Client: The target is a transcription factor zinc-finger domain-containing protein from unclassified Elusimicrobiota.

Target sequence: MAHCPKCRVIELEEFDSEKGIKLDQCPECGGRWFDMGELEKSSAHPEKVAQAKIDGPLRPRETDRNCPRCDRAMLNAGFISEFLRADLCQDGHGLWLDKHELHLVDKLLAE

Starting antibody Fv, with sequentially numbered heavy (H:) and light (L:) chains: VH: QVQLVQSGGGLVQPGGSLRVSCAASGFTITDHKLDWVRQAPGKGFEWVGRSRYISDKWTTEYAASVRGRFTISRHTSEDLLYLELNTVKTEDTAVYFCARELKVPTEIGLSTRGFDIWGQGTMVTVSS VL: DIQMTQSPSSVSASVGDRVIITCRASQGIEKFLAWYQQKPGRAPRLLIYDASKLQSGVPSRFSGRGSGTEFTLTINSLQPEDFATYYCQQDHKRLYTFGGGTKVEIK

Consultant: Every structure, and every gain, loss or tie, is a computational estimate rather than a measurement.

Client: What does H:R113→I do in CDR-H3?

Consultant: It ranks worse than the starting design, our template. The arginine forms a salt bridge with the target's D91, despite lying near the like-charged R72. Isoleucine cannot make that bridge, which may be why the variant has no reliable predicted pose.

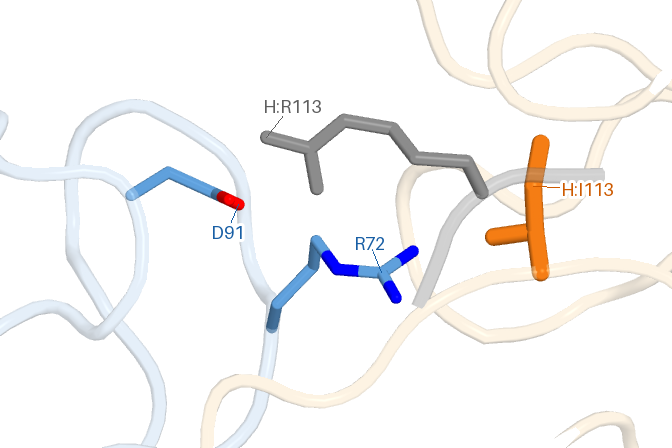
H:R113→I beside target R72 and D91, with the old side chain gray, the new one orange and target residues blue. Throughout, dashed lines are the polar contacts of just the one model drawn; a bond that most other predictions lack is treated as absent in the text.

Client: And L:K93→D in CDR-L3?

Consultant: That ranks worse. The lysine hydrogen-bonds to the backbone of target R69 and rests against R69 and C70. Short, acidic aspartate probably cannot replace those contacts, and the complex becomes uncertain.

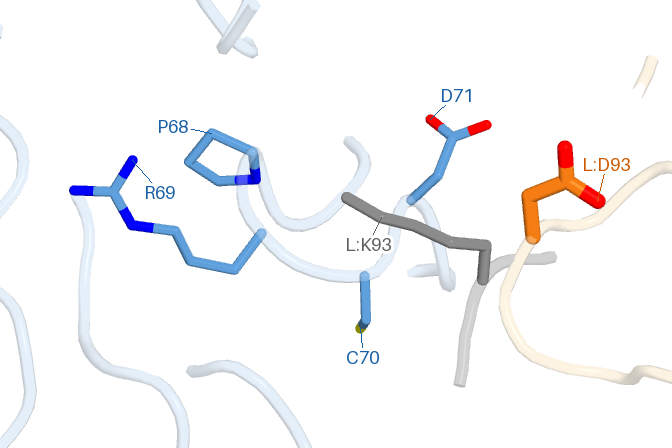
L:K93→D with target P68, R69, C70 and D71.

Client: How about H:L110→F in CDR-H3?

Consultant: The ranking is about the same. Both leucine and phenylalanine merely graze target Q90, so the ring adds no evident contact.

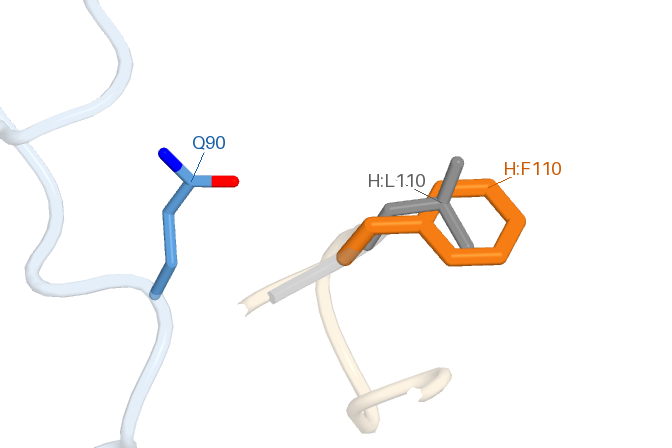
H:L110→F near target Q90.

Client: What about L:K93→L?

Consultant: It ranks worse, with no dependable pose. Leucine offers a hydrophobic surface but cannot donate the side-chain hydrogen bond to the target's R69 backbone. Together with the aspartate result, this suggests that lysine's reach and amino group matter.

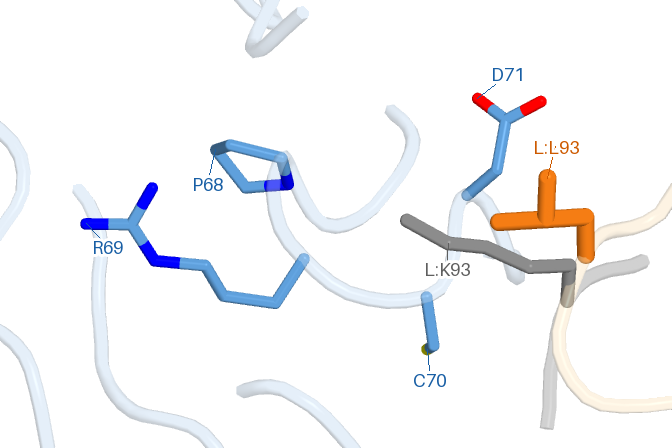
L:K93→L with target P68, R69, C70 and D71.

Client: And H:L110→W?

Consultant: It is roughly level with the template. Where leucine brushes target Q90, tryptophan lies against E62, but H:K33 loses its salt bridge to that glutamate. The gain and loss may cancel.

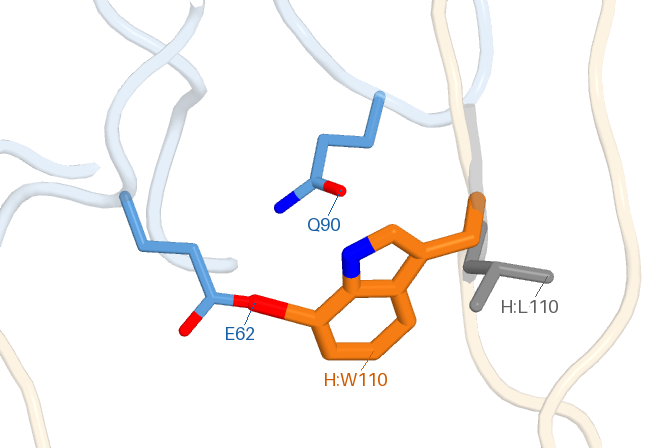
H:L110→W with target E62 and Q90.

Client: What happens with L:H92→Q in CDR-L3?

Consultant: This ranks better and becomes the template. Histidine only skims target R69, C70, R72 and H93, while glutamine settles against C70. L:F32 gains contact with R72, and L:K93 shifts toward D71, giving up its C70 contact and R69 hydrogen bond. H:T112 also loses a hydrogen bond to R72. Flexible glutamine may fit this loop better, though the contact changes are mixed.

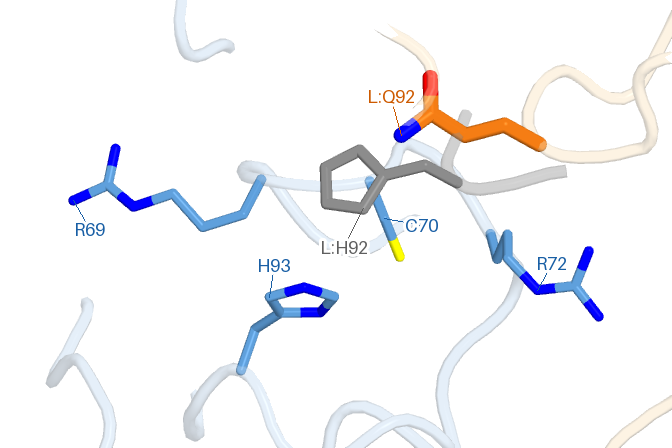
L:H92→Q with target R69, C70, R72 and H93.

Client: How does H:R52→H fare in CDR-H2?

Consultant: It ranks better, so it carries forward. Arginine makes only glancing contact with target E62 and A73, and histidine makes no lasting contact. The contacts do not explain the gain.

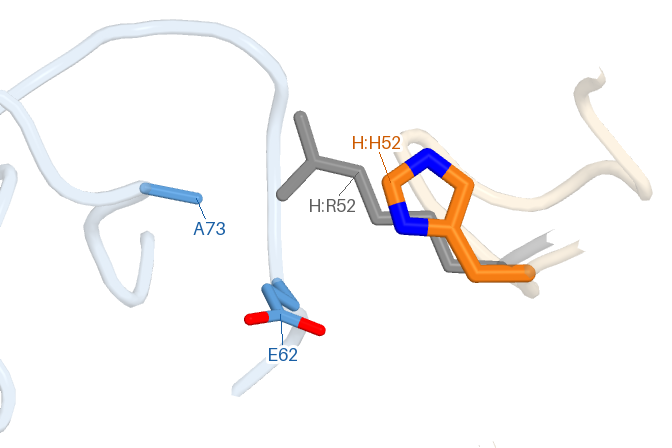
H:R52→H near target E62 and A73.

Client: And L:F32→Y in CDR-L1?

Consultant: Tyrosine ranks better and joins the template. It keeps phenylalanine's packing against target C70, R72 and D91, reaches H93, and hydrogen-bonds to D91. H:S111 also gains a bond to D91, the H:L110 backbone bonds to Q90, and L:E30 leans on H93, although H:I108 loses touch with L75. The added hydroxyl plausibly helps organize this polar patch.

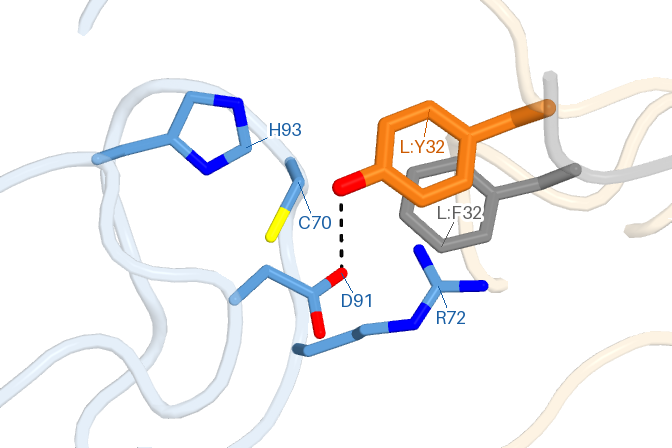
L:F32→Y with target C70, R72, D91 and H93.

Client: What does H:T106→Q do in CDR-H3?

Consultant: The design ranks worse. Both side chains lie against target Q90, but only threonine hydrogen-bonds to its backbone. Also lost are the H:L110 bond to Q90, the L:D91 salt bridge to R72 and the L:Q92 bond to R69. Glutamine's polar end probably sits too far out.

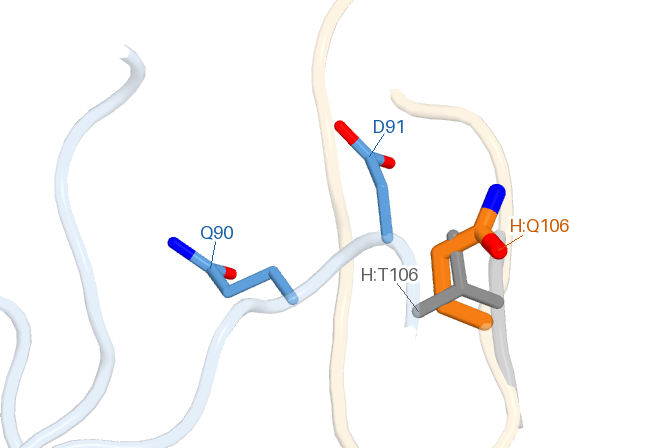
H:T106→Q with target Q90 and D91.

Client: What about H:I54→L in CDR-H2?

Consultant: There is little change in rank. Both isomers cover target E62, T63, D64 and A73, so either shape seems acceptable. H:S55 gains a hydrogen bond to D64, but the template stays.

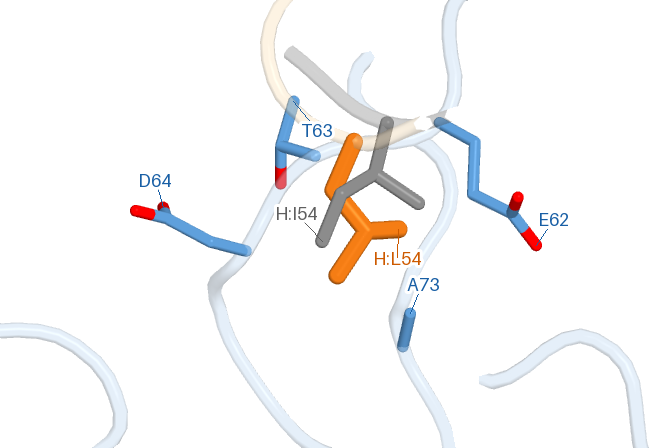
H:I54→L with target E62, T63, D64 and A73.

Client: And L:Y32→I?

Consultant: That ranks far worse. Tyrosine spans target C70, R72, D91 and H93 and bonds to D91, whereas isoleucine scarcely reaches D91. The H:L110 and H:S111 hydrogen bonds to Q90 and D91 disappear, as does the salt bridge from L:D91 to R72. The broad ring appears to support its neighbors' contacts too.

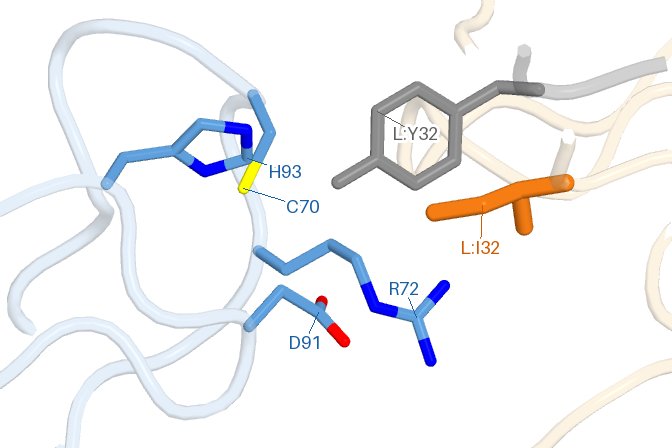
L:Y32→I with target C70, R72, D91 and H93.

Client: How about L:L95→P in CDR-L3?

Consultant: Proline ranks better and enters the template. Neither residue holds contact with the target, so the effect is presumably indirect, perhaps through a stiffer loop. H:K57 gains a salt bridge to target D64, and H:I108 meets P57 and L75. Meanwhile H:S55 loses hydrogen bonds to the E62 and D64 backbones, and L:Q92 its packing against C70.

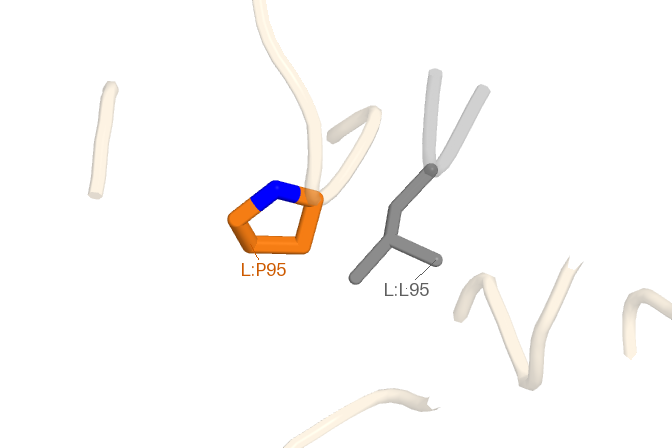
L:L95→P, with no target residue close enough to draw.

Client: What of H:H52→T?

Consultant: The two rank about equally, and histidine stays. Neither engages the target consistently, and H:I54 loses its contact with target E62 at no clear cost.

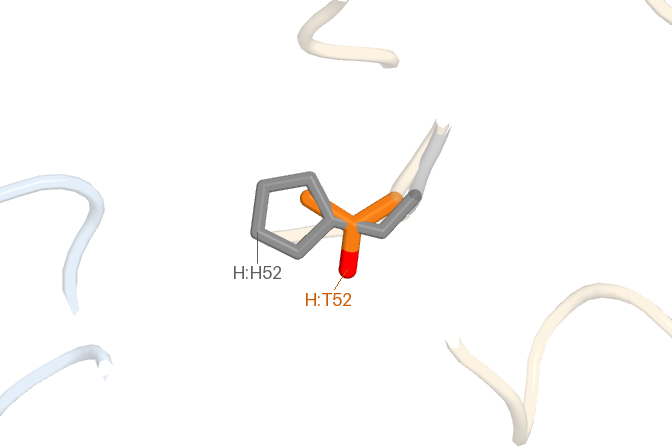
H:H52→T, with no target residue close enough to draw.

Client: And H:R113→E?

Consultant: It ranks far worse, and no trustworthy pose emerges. Glutamate might seem suited to the nearby target R72, but it removes the salt bridge to D91 and would put like charges together there. As with isoleucine, losing that bridge is a likely cause.

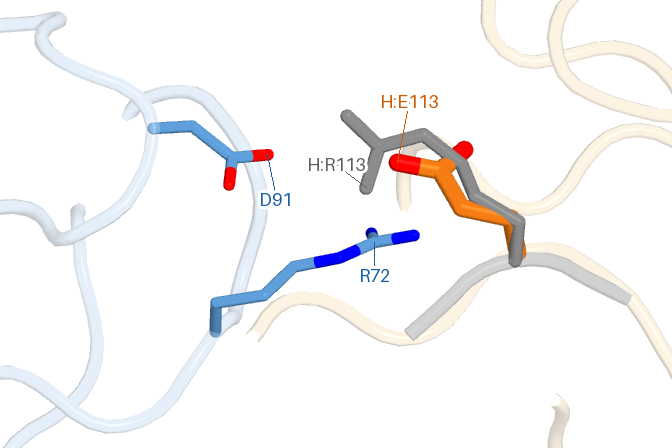
H:R113→E laid onto the template's pose, with target R72 and D91.

Client: Which design comes out best overall?

Consultant: The one combining L:H92→Q, H:R52→H, L:F32→Y and L:L95→P. It ranks far better than the start, with a confidently predicted interface.

Its sequence: VH: QVQLVQSGGGLVQPGGSLRVSCAASGFTITDHKLDWVRQAPGKGFEWVGRSHYISDKWTTEYAASVRGRFTISRHTSEDLLYLELNTVKTEDTAVYFCARELKVPTEIGLSTRGFDIWGQGTMVTVSS VL: DIQMTQSPSSVSASVGDRVIITCRASQGIEKYLAWYQQKPGRAPRLLIYDASKLQSGVPSRFSGRGSGTEFTLTINSLQPEDFATYYCQQDQKRPYTFGGGTKVEIK

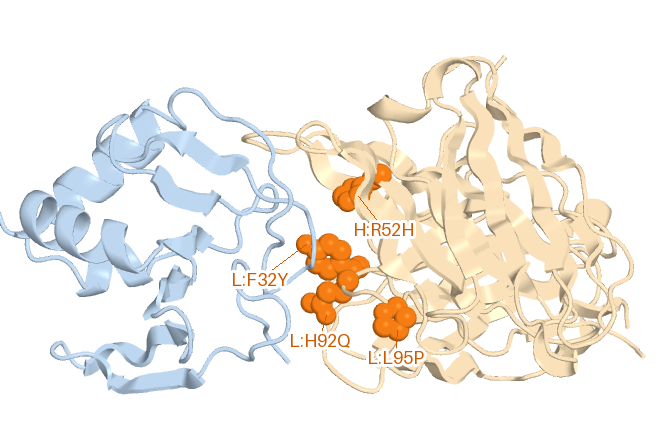
The whole final complex, with the target pale blue, the binder pale orange and side chains that differ from the start as orange spheres.

Client: So what does this target want from a binder?

Consultant: The predictions favor a polar network around target R72 and D91. That means arginine at H:113 and tyrosine at L:32, with H:S111 bonding to both target residues and L:D91 pairing with R72. They also favor lysine at L:93 along the target's P68 to D71 loop, glutamine at L:92, and short, hydroxyl-bearing threonine at H:106 for the Q90 backbone. Away from direct contact, they prefer proline at L:95 and histidine or threonine at H:52.

Isoleucine or leucine serves at H:54, and extra bulk at H:110 brings no gain. H:I108 covers target P57, L75 and L88, and H:K57 pairs with D64, though no trial varies either.

The changes to avoid, by these predictions, are removing or reversing the positive charge at H:113 or L:93, replacing the ring at L:32 with a branched aliphatic side chain, and lengthening H:106 to glutamine.